# Nanobody mutations against a CoA-binding domain-containing protein

The target is a CoA-binding domain-containing protein.

Target sequence: MKGKKTLVVGASLNPNRYSNIAIKRLIDKGVETAAIGLREGKVLNVIIDTERKHFKDINTVTLYLNPKRQEDYYQYIIDLKPERVIFNPGTENMEFVKLLKDNNIDSEIACTLVLLSTNQY

Starting nanobody, numbered sequentially along the chain: EVQLVESGGGLVQPGGSLTLSCAASGFTSPIDLMAWYRQAPGKKRELVAGITSGGKTSYMDSVKGRFTISRDNAKNSVYLQMNSLRAEDTAVYYCAADAYSSDDDGPLELYWGQGTLVTVSS

All structures and outcomes here are computed predictions, and none has been tested by experiment.

## CDR1 and CDR2

Problem 1. What do L33F in the binder's CDR1 and T52S in its CDR2 do together?

Solution. Predicted affinity rises, and this variant becomes the baseline, the design on which the next round builds. L33 lay against target G90, whereas the larger F33 rests on target N66 and P67. S52 meets target K68, where T52 had no steady partner. Elsewhere, binder K56 gains a salt bridge to target E71. Neither mutation can be credited alone.

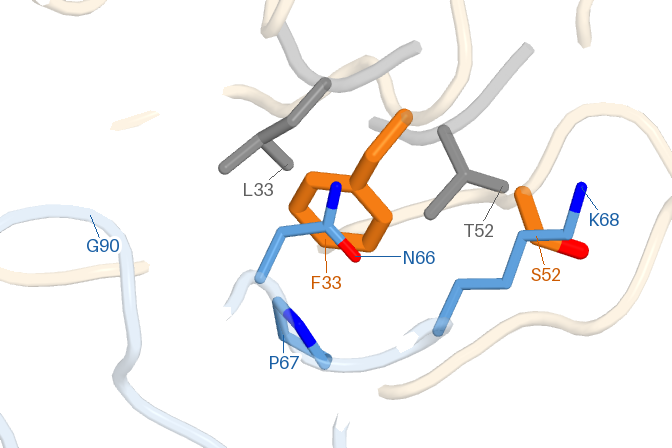
L33F/T52S near target N66, P67, K68 and G90, with old side chains gray, new ones orange and target residues blue. Only one of the repeated predictions is pictured each time, with dashes for its possible hydrogen bonds; the text goes by what most predictions agree on, which may be fewer bonds.

## CDR3 and position 32 of CDR1

Problem 2. How does L110N in CDR3 fare?

Solution. It comes out far behind in the prediction. L110 packs against target G90, and the variant has no reliable modelled pose. Asparagine is similar in size but polar, so this spot probably needs a nonpolar surface.

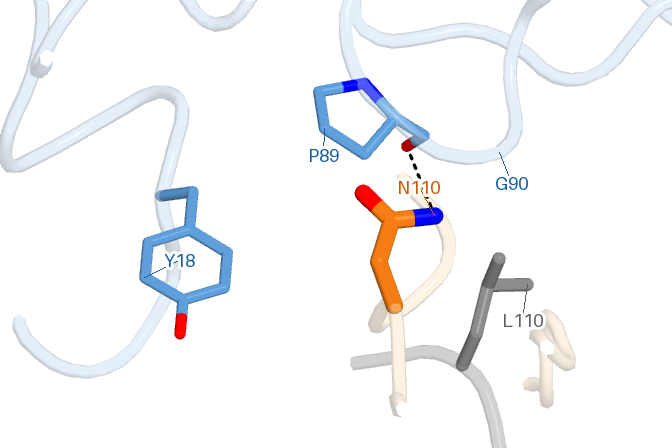
L110N near target Y18, P89 and G90.

Problem 3. What follows from D32L/P107G, in CDR1 and CDR3?

Solution. Predicted affinity falls sharply, and the binder cannot be placed with confidence. D32 hydrogen-bonds to target N66 and forms a salt bridge with R69, while P107 only grazes target R17, Y64 and L65. This round cannot separate the lost charge from the added flexibility.

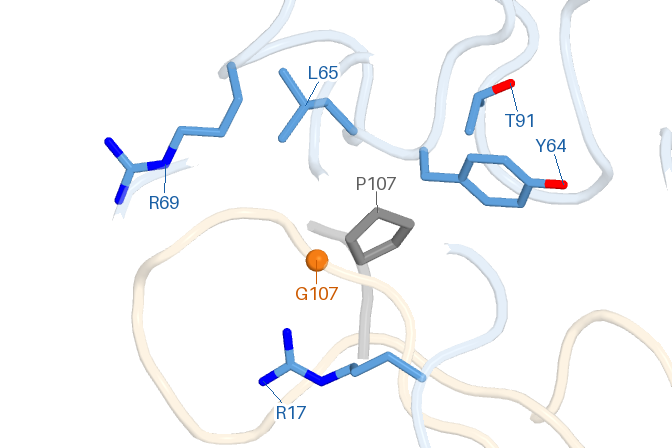
P107G near target R17, Y64 and L65.

Problem 4. What does D32L do alone?

Solution. It is predicted to be severely damaging, again leaving no dependable pose. Leucine can neither hydrogen-bond to target N66 through its side chain nor pair with R69. This mutation could therefore account for the previous round by itself.

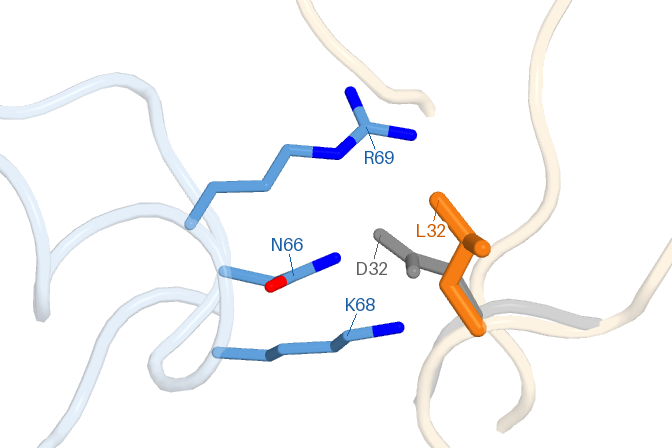
D32L overlaid on the baseline pose, near target N66, K68 and R69.

Problem 5. How does D32Q compare with the baseline?

Solution. It is predicted to destabilize the complex greatly, and no clear pose emerges. Glutamine can hydrogen-bond but is longer and neutral. Polarity alone seems insufficient beside target N66 and R69, pointing to aspartate's charge, its short reach or both.

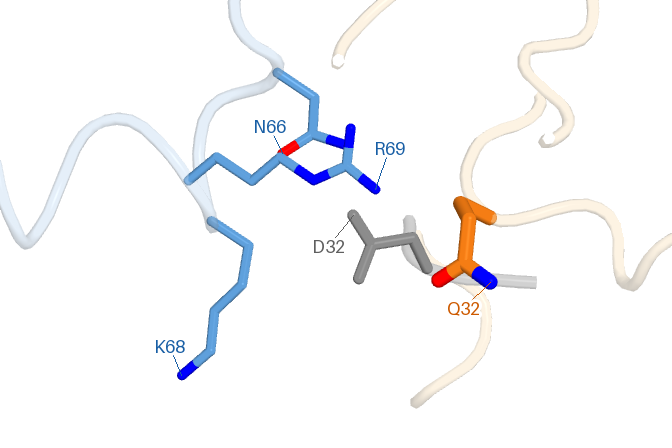
D32Q near target N66, K68 and R69.

Problem 6. What happens with P107D in CDR3?

Solution. Predicted affinity increases, and D107 joins the baseline. Where proline made only glancing contact, aspartate packs against target G10, S12 and R17, forms a salt bridge with R17 and hydrogen-bonds to S19. Binder D103 also gains bonds to target N14 and R17, and binder D105 trades target Y73 for S12. Removing the rigid proline may let the whole loop settle.

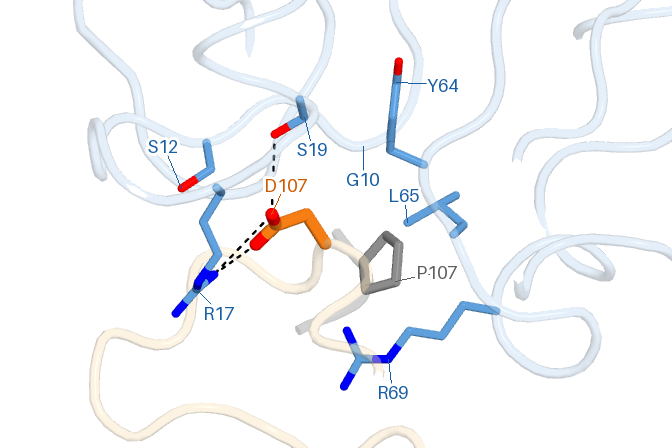
P107D near target G10, S12, R17 and S19.

Problem 7. What is the effect of L108I/L110I in CDR3?

Solution. The pair comes out ahead in the prediction and is carried forward. I108 keeps the backbone hydrogen bond to target Y64 and extends its packing from target N66 and G90 to Y64, L65 and T91 as well. I110 still touches target G90, although binder Y37 loses its hydrogen bond to that residue. Branching nearer the backbone may fit this surface more closely, but neither mutation is tested alone.

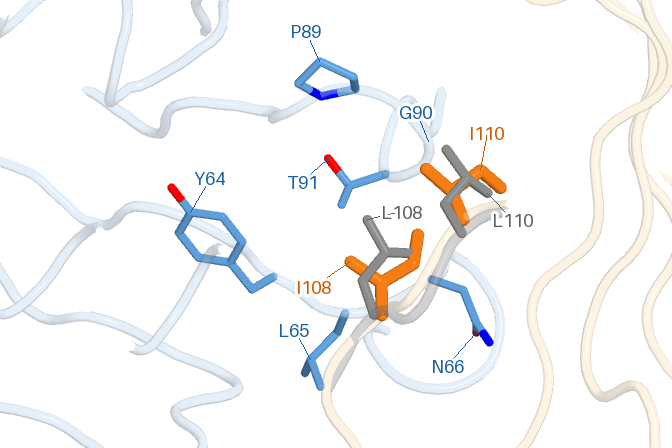
L108I/L110I near target Y64, L65, N66, G90 and T91.

## Charged and aromatic positions across the loops

Problem 8. How does K56Y/D103Q, in CDR2 and CDR3, fare?

Solution. Predicted affinity decreases steeply, with no trustworthy pose. In the baseline, K56 pairs with target E71 and E95, while D103 pairs with target R17 and hydrogen-bonds to N14. Both replacements are neutral, so lost salt bridges at either site could be responsible.

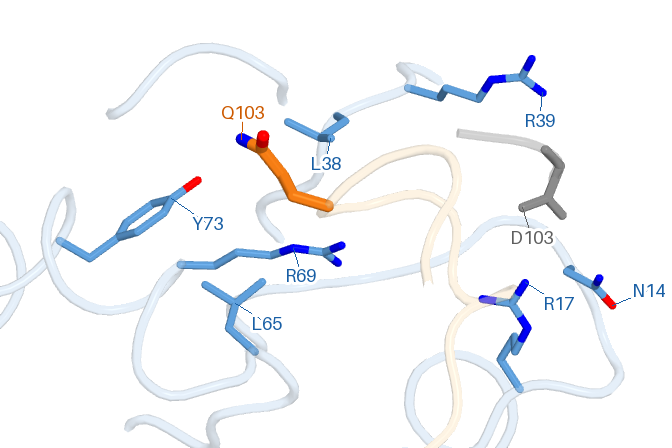
D103Q overlaid on the baseline pose, near target N14, R17 and R39.

Problem 9. What results from D32L/D107E?

Solution. The combination is predicted to be highly damaging, and its placement is uncertain. D32 now forms salt bridges with both target K68 and R69, which leucine cannot replace. Since D32L is harmful alone, little can be inferred about the longer acid beside target R17.

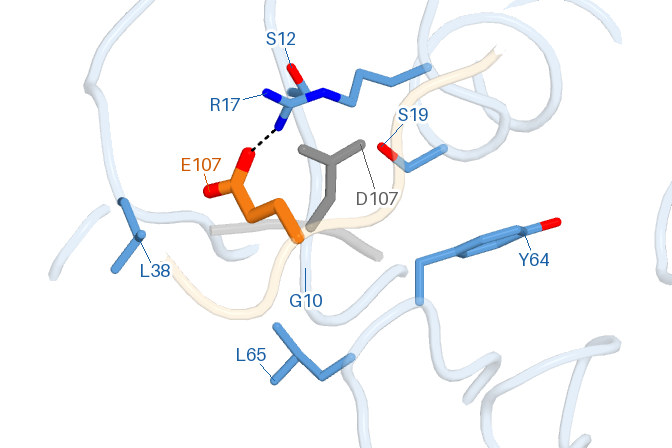
D107E near target G10, S12, R17 and S19.

Problem 10. What about D32L/Y100E, in CDR1 and CDR3?

Solution. It finishes far behind in the prediction, without a settled pose. Y100 lies against target R69. Glutamate could in principle pair with that arginine, but here it does not make up for removing D32.

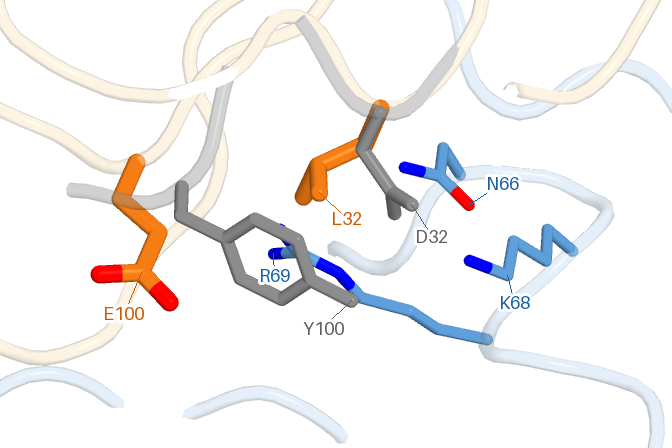
D32L/Y100E overlaid on the baseline pose, near target N66, K68 and R69.

Problem 11. What does D105E do in CDR3?

Solution. It is predicted to be tolerated, coming out about level, so the baseline keeps D105. Glutamate preserves the hydrogen bonds to target S12 and the L13 backbone, along with packing on S12 and R39. The salt bridge to target R39 disappears, which suggests it is dispensable.

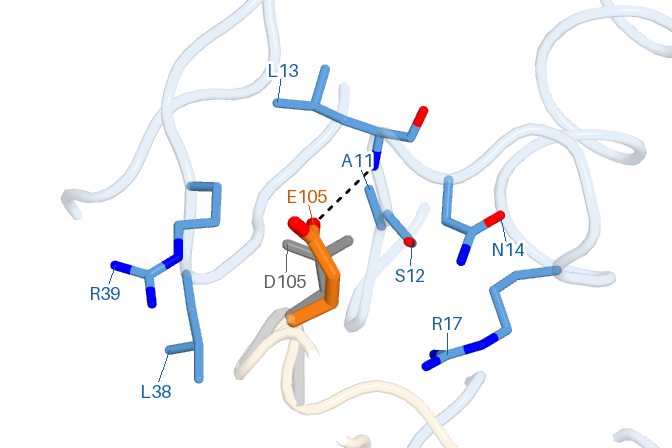
D105E near target S12, L13 and R39.

Problem 12. How does the complex respond to F33S/D104N, in CDR1 and CDR3?

Solution. Predicted affinity falls a long way, and no convincing pose remains. F33 covers target N66 and P67, whereas D104 only brushes target L38 and R39. Losing the ring is the likelier cause, though the lost charge may contribute.

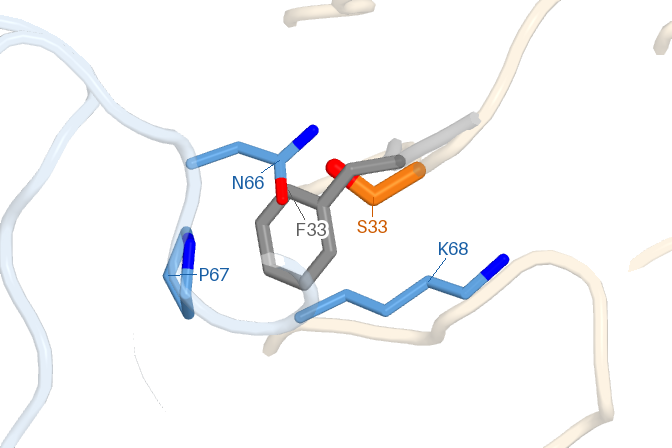
F33S overlaid on the baseline pose, near target N66, P67 and K68.

Problem 13. Where does K56H/Y100W stand?

Solution. It is predicted to destabilize the complex severely, leaving the pose unresolved. Histidine, shorter and mostly neutral, probably cannot sustain K56's salt bridges to target E71 and E95. Tryptophan may be too bulky where Y100 meets target R69. Either could explain the drop.

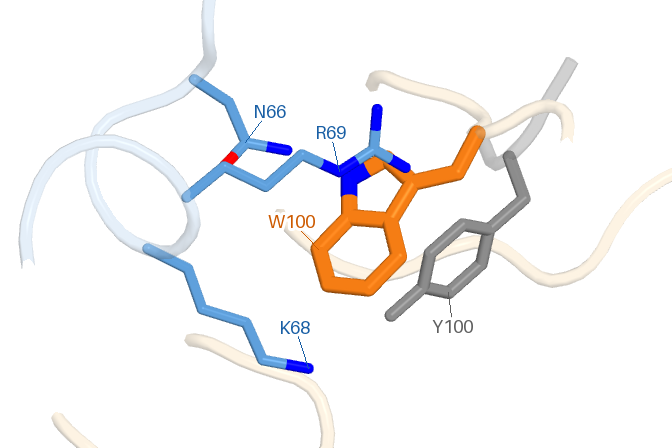
Y100W overlaid on the baseline pose, near target N66, K68 and R69.

## The middle of CDR3

Problem 14. What is the effect of D107G?

Solution. Predicted affinity is about unchanged, and D107 stays. Glycine gives up the bonds to target R17 and S19 but makes a backbone hydrogen bond to target R69. Binder D105 exchanges its bonds to target L13 and R39 for a backbone bond to L38. The loop seems able to compensate, so round 6 may owe as much to removing proline as to adding charge.

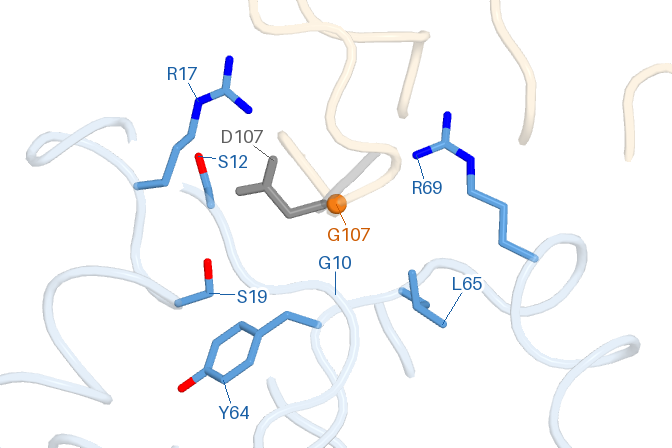
D107G near target R17, S19 and R69.

Problem 15. How does D107E/I108L compare?

Solution. It lands far behind in the prediction. E107 keeps the salt bridge to target R17, but hydrogen-bonds to S12 instead of S19 and leaves G10. L108 retains the backbone bond to target Y64 but loses packing on L65 and G90. Binder D103 also lets go of target N14 and R17. Two conservative mutations apparently disturb the loop's fit, in unknown proportions.

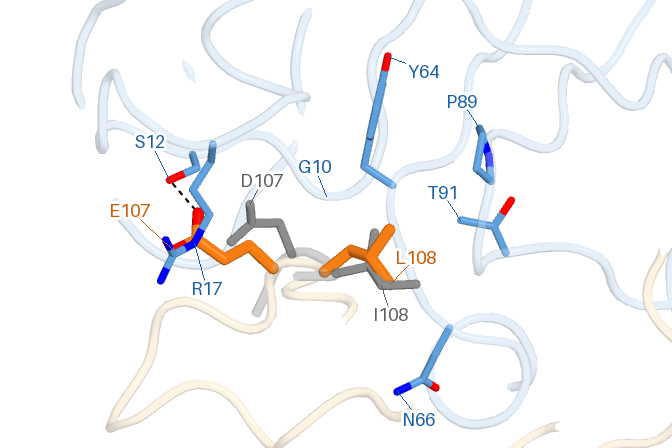
D107E/I108L near target G10, S12, R17, Y64 and T91.

Problem 16. What comes of S101Y/D105L?

Solution. Predicted affinity decreases greatly, and the binder has no reliable placement. S101 scarcely reaches target R17, and tyrosine may crowd that space. Leucine cannot supply the hydrogen bonds to target S12 and L13 that both acids at position 105 make. The two effects are not separated.

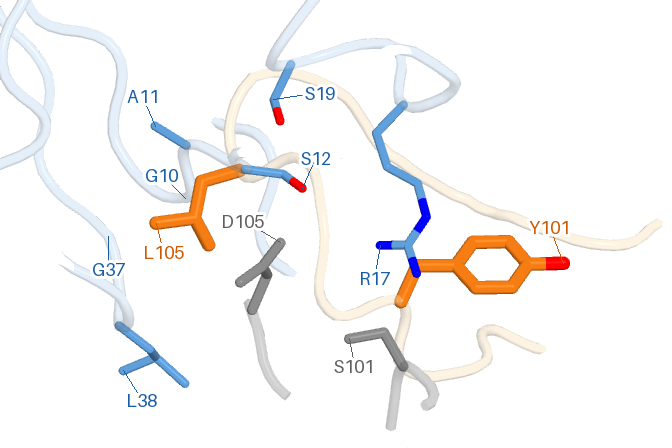
S101Y/D105L overlaid on the baseline pose, near target S12, R17 and L38.

## What this target wants from a binder

The best design overall comes from round 7. It carries L33F/T52S/P107D/L108I/L110I and comes out far ahead of the start in the prediction.

Final sequence: EVQLVESGGGLVQPGGSLTLSCAASGFTSPIDFMAWYRQAPGKKRELVAGISSGGKTSYMDSVKGRFTISRDNAKNSVYLQMNSLRAEDTAVYYCAADAYSSDDDGDIEIYWGQGTLVTVSS

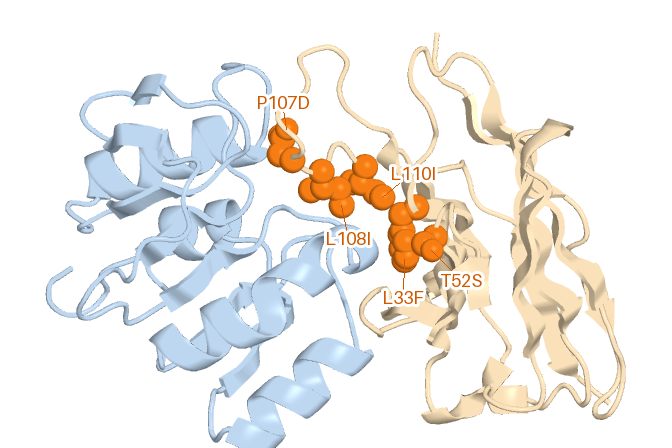
The final complex, with the target pale blue, the binder pale orange and side chains that differ from the start as orange spheres.

The predictions favor aspartate at binder position 32, facing target N66, K68 and R69, and a nonpolar side chain at 110, against target G90. Single mutations support both. Paired mutations suggest, less directly, keeping F33 on target N66 and P67, I108 along target Y64 to N66, K56 beside target E71 and E95, and D103 near target R17.

There is more freedom at binder position 105, which accepts either acid, and at 107, where glycine does about as well as aspartate. The predictions weigh against leucine or glutamine at 32, asparagine at 110, proline at 107 and the combination D107E/I108L.